Redesigning a minibinder against arsenate reductase ArsC

The target, arsenate reductase ArsC: MKKKTVLFICTHNSARSQMAEGLVNNIYNDKLKAYSAGTEKTQVKKLAIDAMKEINIDISDQRSKTIEIFKNKKFDYVVTVCDNAKNNCPFFPGAKRYFHASFEDPSEVNGSYKNKLDAFIKTRNKINKWIKKNLMK

The starting design, a 94-residue minibinder: MKRYVLEYPEDKISPKELAEELAKEFSKELNLPIDLVVPQEDSGFILYRLKGNGNELFIQFLLNKKEGIIDVIFHLIVDEETEKKFKKIIKKYQ

Here is the predicted structure of the unmutated complex.
């Protein structure tokens, strides 16, 4: 059976969209294949890598990239991942269906490494729950 | 892809009402049927796609609650004739 494709986009492609890509491709890979991108090229956050490693998923080979590399590709789903308190959600036009998923940027949390990691883990869990509820049938 | 932006104060019209009015008007004026609506969740995000005759127009509605502004963002993947019609229509709102 052919897998459905999903593109997760956020501004920096450094945390939320990267964790979403990793979750899909490691947990839901029987039905979905995920990609991620941003409006800006940055780096995958070490805290995102560490949060995913906590559930034995290795995303250290994933890279931050812009939506431009996908400009000629179409996806079954495009999921815009942004914080509603920030007013600029990225857009990509090549999808059969569009979703908007609001998660706070865990990179904004201050404190100890453990406090920051806990924020990334909390966001990872919210993303996983969202994927299961909205993309898995 | 061409991009156009309008801003509306939220105090006169809700994002849902604005989206319905603008999508219907651009659909009618450009003869591009509405074929997709992504409804607003509690997120303040609405998306309409108008599509026909090899043309696509996306209208994205974003509510900035801090500033009380609705950003209306048009993304055009259209031929020159349709873009010319679009430009005439959007001038009424600028």

The site comprised the target's strand residues R97 to H100 and neighboring loop residues, including K86, F91 and P93, which the binder met mainly with side chains from its own strands. All structures and binding effects described here were computed, and none were measured. Each trial was compared with the parent sequence, meaning the best design up to that point. Mutations always refer to the binder.

Trial 1 combined L36M and L62S. L36 had packed against the target's Y98, and L62 against its C89. At first look, the pair seemed neutral for predicted binding, and the parent sequence stayed. M36 still lay against Y98, S62 made no lasting contact, and the binder's R49 gained a hydrogen bond to the target's A95 backbone. The C89 contact was apparently dispensable, or its loss was offset.

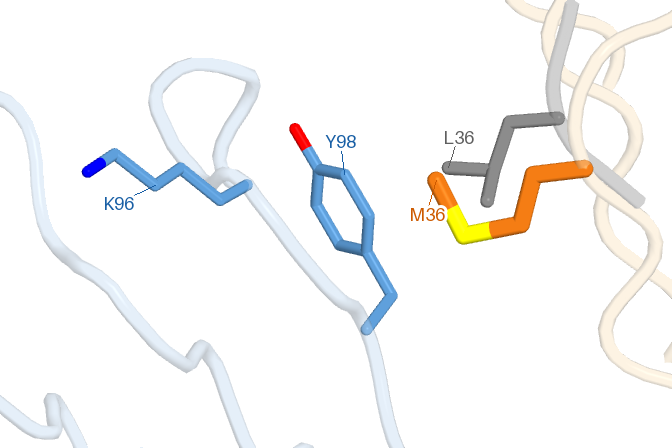
L36M beside the target's K96 and Y98, with the old side chain in gray, the new one in orange and target residues in blue. These views use one predicted model apiece and draw its polar contacts as dashes; the description keeps to bonds found in a majority of the models.

Trial 2 introduced L47V and F58M. Both original residues had rested on the target's F91 and Y98, and F58 also reached P93. These mutations tended to worsen predicted binding and were dropped. The variant had no reliable placement on the target. A shorter side chain and a lost ring may have left this hydrophobic patch poorly covered.

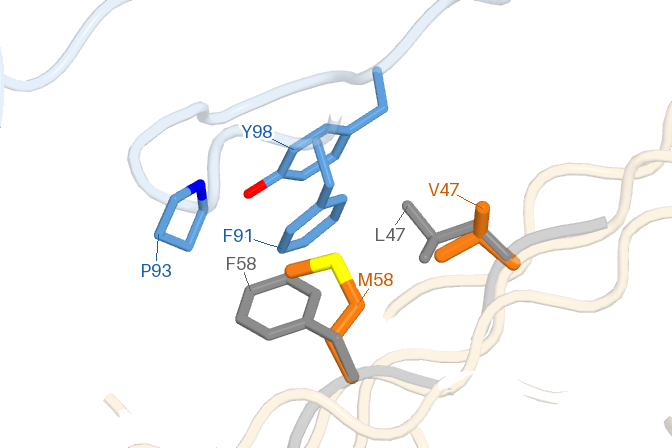
F58M and L47V, laid onto the earlier design's pose, with the target's F91, P93 and Y98.

Trial 3 paired V38T with R49F. V38 had packed on the target's Y98, while R49 only grazed A95 and Y98. The set underperformed the parent sequence in the prediction, and no trustworthy complex emerged. Either a hydroxyl in a nonpolar contact or a rigid ring at its edge could have been responsible.

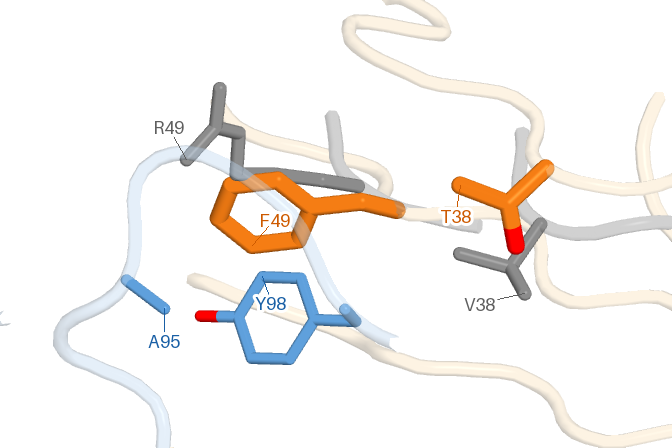
V38T and R49F near the target's A95 and Y98.

Trial 4 made R49W and K66F, replacing residues that had only brushed the target, R49 at A95 and Y98 and K66 at A85. The computed effect was unfavorable, and the binder's position became uncertain. Aromatic residues at 49 had now featured in both this setback and the last, suggesting a poor fit, though neither was tested alone.

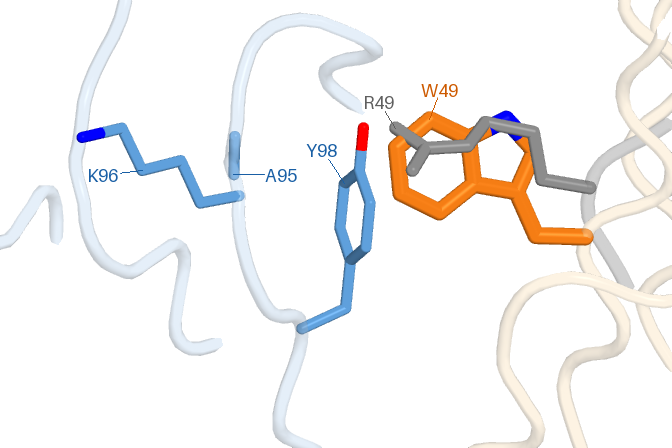
R49W near the target's A95, K96 and Y98.

Trial 5 tested R49V, at the same marginal contact, with G52K, at a position that had no regular contact with the target. With these introduced, the predicted verdict was essentially no change, and the parent sequence was retained. V49 skimmed the target's Y98, and K52 found no partner. Arginine therefore seemed unnecessary at 49.

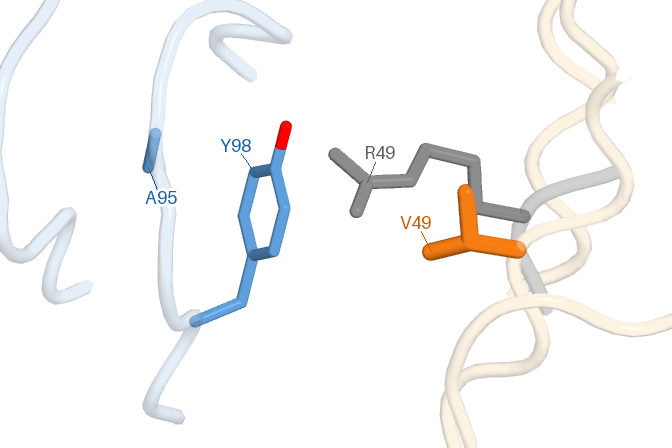
R49V beside the target's A95 and Y98.

Trial 6 combined E41P and L47R. E41 had made no consistent contact, whereas L47 lay against the target's F91 and Y98. On inspection, the pair seemed to hurt predicted binding badly, leaving no credible pose. Burying a charge against those rings would probably be costly, although the proline might also have distorted its loop.

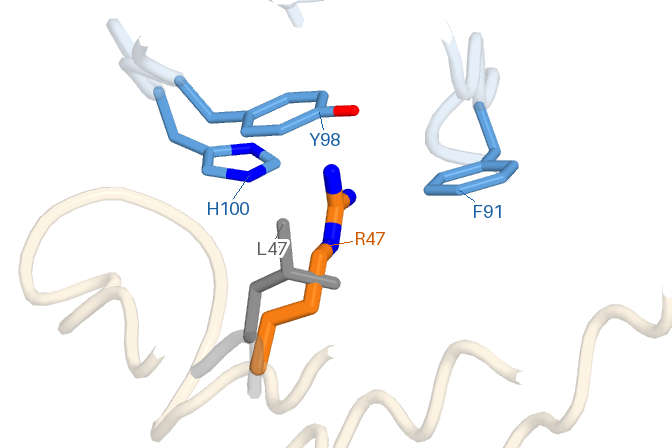
L47R with the target's F91, Y98 and H100.

Trial 7 introduced F58H and L62Q. F58 had covered the target's F91, P93 and Y98, and L62 had touched C89. These mutations worsened modelled binding greatly, and the binder could not be placed with confidence. Because polar serine had been tolerated at 62, the likelier cause was the smaller, more polar ring at 58.

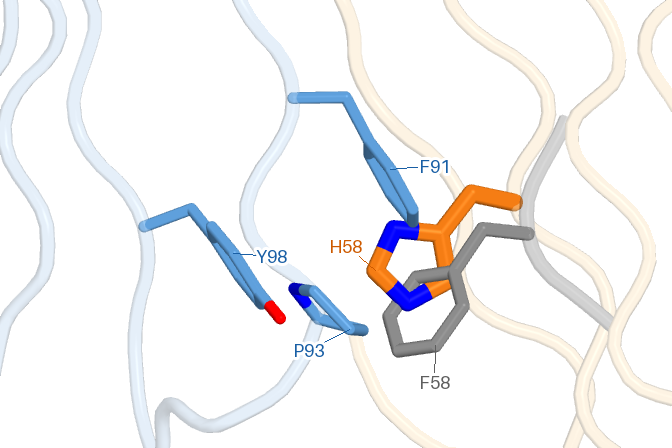
F58H among the target's F91, P93 and Y98.

Trial 8 paired V38E with I77M. V38 had packed on the target's Y98, and I77 on its P93. The set outperformed the parent sequence in predicted binding and replaced it. The pose shifted, and E38 packed on R97 and Y98, forming a salt bridge with R97 and a hydrogen bond to the Y98 backbone. M77 stayed on P93, and the binder's Q40 gained packing on the target's F99. Glutamate plausibly supplied both the reach and the charge for this strand, though methionine may have contributed.

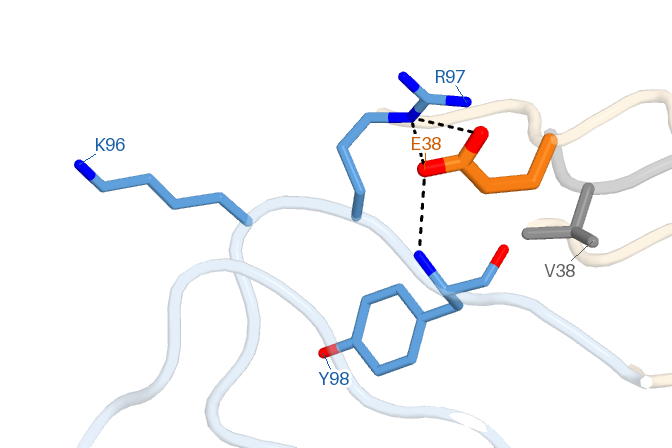
V38E beside the target's K96, R97 and Y98.

Trial 9 made F45K and D71H. F45 now rested on the target's F99 and H100, while D71 had no stable contact. The predicted effect was unfavorable, and the pair was discarded. K45 hydrogen-bonded to the target's N84 and H100 and still packed on H100, and H71 lay against N87. However, position 45 no longer covered F99, and the binder's E38 lost its packing on Y98. The new polar contacts apparently did not repay the lost packing.

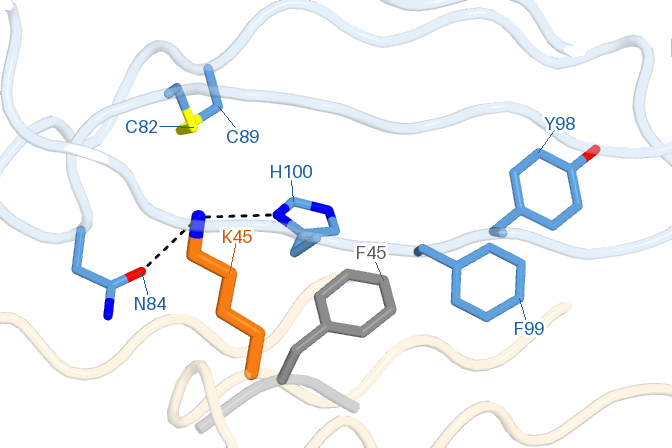
F45K with the target's C82, N84, C89, Y98, F99 and H100.

Trial 10 tested E38Y and R49N. E38 had held the target's R97 and Y98, and R49 had lightly touched Y98. With these introduced, the computed verdict was impairment. Y38 packed on both target residues but formed neither the salt bridge nor the backbone hydrogen bond. N49 lost touch with the target, and the binder's L36 came away from Y98. Packing alone seemed a poor substitute for glutamate's polar interactions.

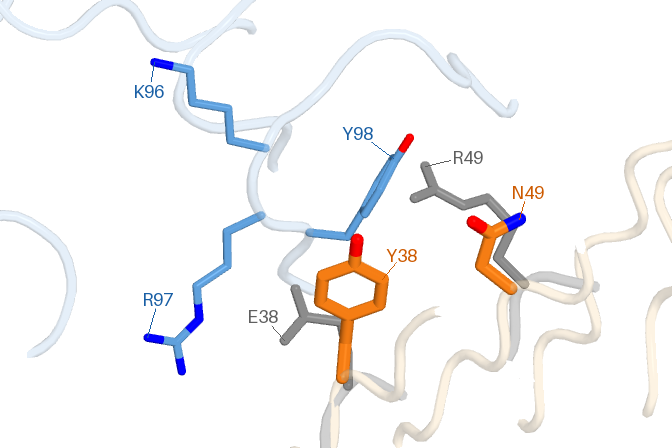
E38Y and R49N near the target's K96, R97 and Y98.

Trial 11 combined L36Y and D71T. L36 had packed on the target's Y98, and D71 had lacked a steady partner. The pair appeared roughly neutral for predicted binding and was not kept. Y36 packed on Y98 and hydrogen-bonded to its backbone, T71 bonded to the target's N87, and further contacts formed with its N84 and A85. Meanwhile, the binder's E38 lost its backbone hydrogen bond and its packing, so gains and losses may have cancelled.

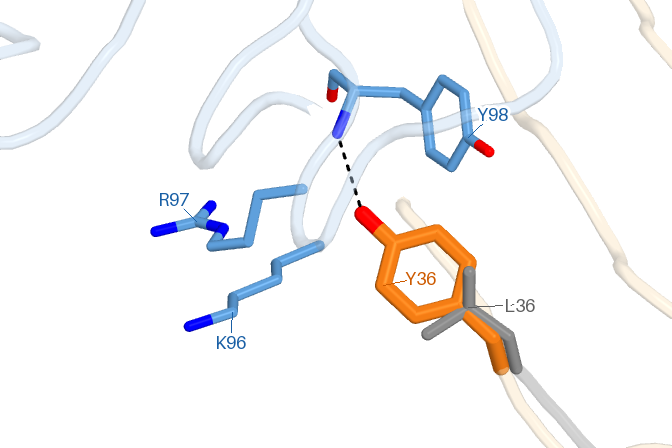
L36Y beside the target's K96, R97 and Y98.

Trial 12 introduced L62K and H75N. In the shifted pose, L62 had lain against the target's H100, and H75 against its F91. These mutations tended to improve predicted binding and were carried forward. K62 packed on the target's N84 and hydrogen-bonded to the K86 backbone, while N75 kept the F91 contact. The backbone of the binder's S43 also bonded to N84. Lysine's long reach into this polar loop may have helped, but its effect was not separated from that of H75N.

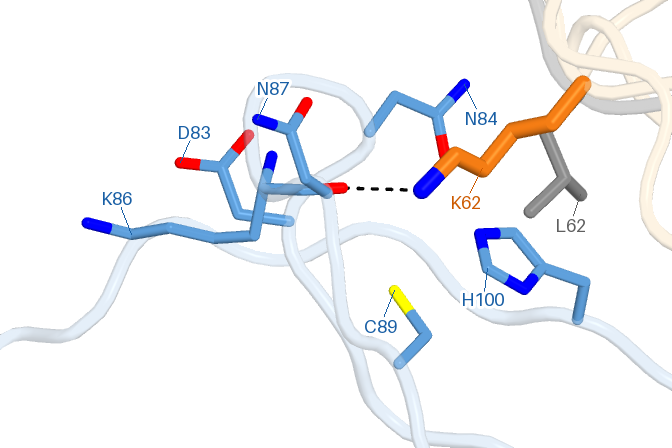
L62K with the target's D83, N84, K86, N87, C89 and H100.

Trial 13 paired F58S with Q60W. F58 had spanned the target's F91, P93 and Y98, and Q60 had packed on F91. The set fell far short of the parent sequence in the prediction and yielded no dependable pose. Serine probably left a gap over the hydrophobic patch that a bulky tryptophan nearby could not fill, and the tryptophan may itself have crowded the interface.

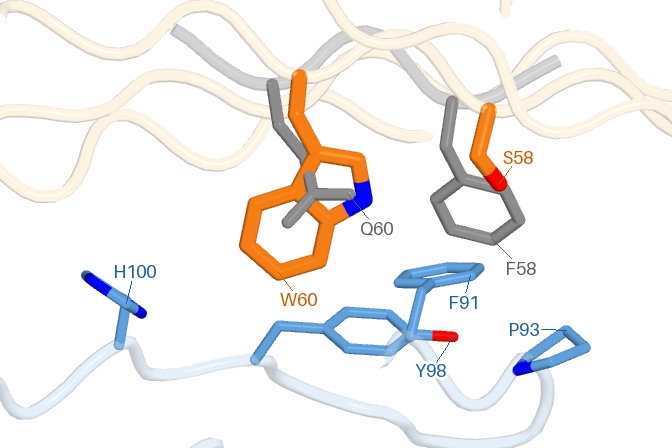
F58S and Q60W with the target's F91, P93, Y98 and H100.

Trial 14 made L36V and Q60D, at residues that had packed on the target's Y98 and F91, respectively. The modelled effect was strongly unfavorable. V36 no longer reached the target, and D60 traded the F91 contact for a hydrogen bond to H100. The binder's E38 also lost its packing and its bond to the Y98 backbone. Shortening both side chains likely removed support from both aromatic rings.

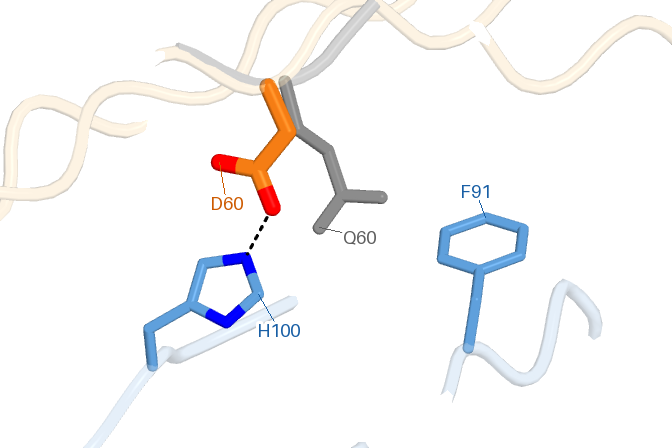
Q60D beside the target's F91 and H100.

Trial 15 tested F58Y and K62Y. F58 had covered the target's F91, P93 and Y98, while K62 had engaged its N84 and K86. With these introduced, the predicted verdict was improvement, and the variant became the parent sequence. Y58 preserved the packing and added a hydrogen bond to the target's G94 backbone, and Y62 settled against H100. The binder's R3, E7 and D71 engaged the target's K86, E7 through a salt bridge, while hydrogen bonds to N84 and N87 were lost. Tyrosine at 58 plausibly worked by keeping the ring and adding a hydroxyl, though the gain belonged to the pair.

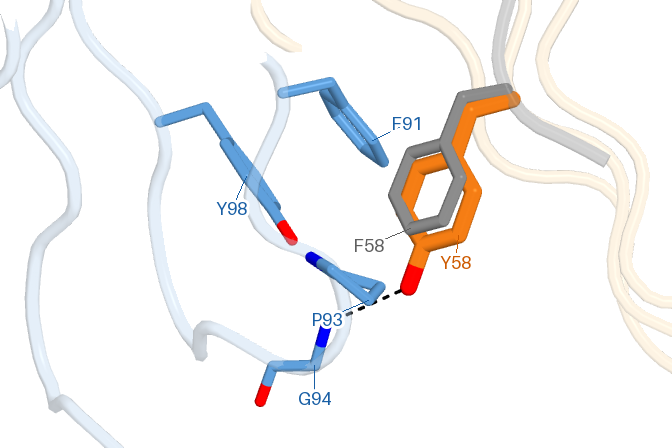
F58Y with the target's F91, P93, G94 and Y98.

Trial 16 combined E38Q and L63N. E38 had packed on the target's R97 and Y98, with a salt bridge to the first and a hydrogen bond to the backbone of the second. L63 had made no regular contact. The pair seemed to hurt predicted binding severely and was rejected. Q38 kept the R97 packing and the hydrogen bond but lost the salt bridge and the Y98 packing, although the binder's F45 now touched Y98. This pointed to the charge at 38 as important. N63 made no contact either, but could have unsettled its own strand.

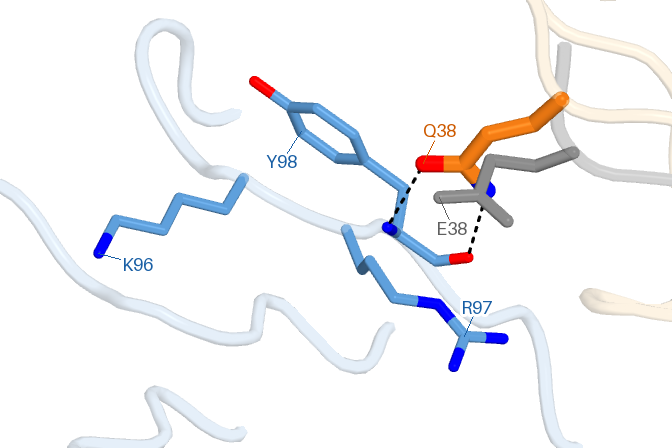
E38Q beside the target's K96, R97 and Y98.

The best design came from trial 15 and carried V38E, F58Y, L62Y, H75N and I77M relative to the start. Its predicted binding was far better than that of the starting design, and its interface was modelled with confidence.

The final sequence: MKRYVLEYPEDKISPKELAEELAKEFSKELNLPIDLVEPQEDSGFILYRLKGNGNELYIQFYLNKKEGIIDVIFNLMVDEETEKKFKKIIKKYQ

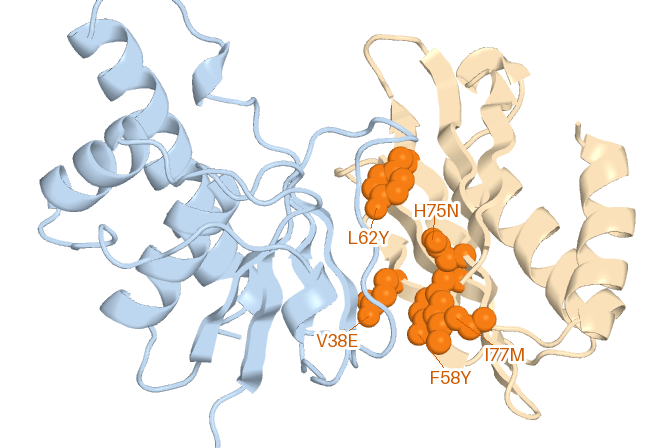
The whole final complex, with the target in pale blue, the binder in pale orange and the side chains that differ from the start as orange spheres.

Taken together, the predictions favored thorough coverage of the target's F91, P93 and Y98. The binder supplied this with a six-membered aromatic ring at 58, tyrosine in the best design, and leucine at 47, supported by Q60, N75, M77 and a side chain at least as long as leucine at 36. Around that center, they favored glutamate at 38 for the target's R97 and Y98 backbone, and aromatic residues at 45 and 62 against its H100, with F45 also covering F99. The binder's R3, E7 and D71 met the target's K86 at the rim, and position 62 accepted more varied chemistry than the center did.

The predictions disfavored variants with smaller residues or histidine at 58, valine or arginine at 47, lysine at 45, a neutral replacement for E38, aromatic residues at 49, or tryptophan or aspartate at 60. Since every mutation came with a partner, these assignments remained inferences. In general, new hydrogen bonds accompanied better predicted binding only when the central packing survived.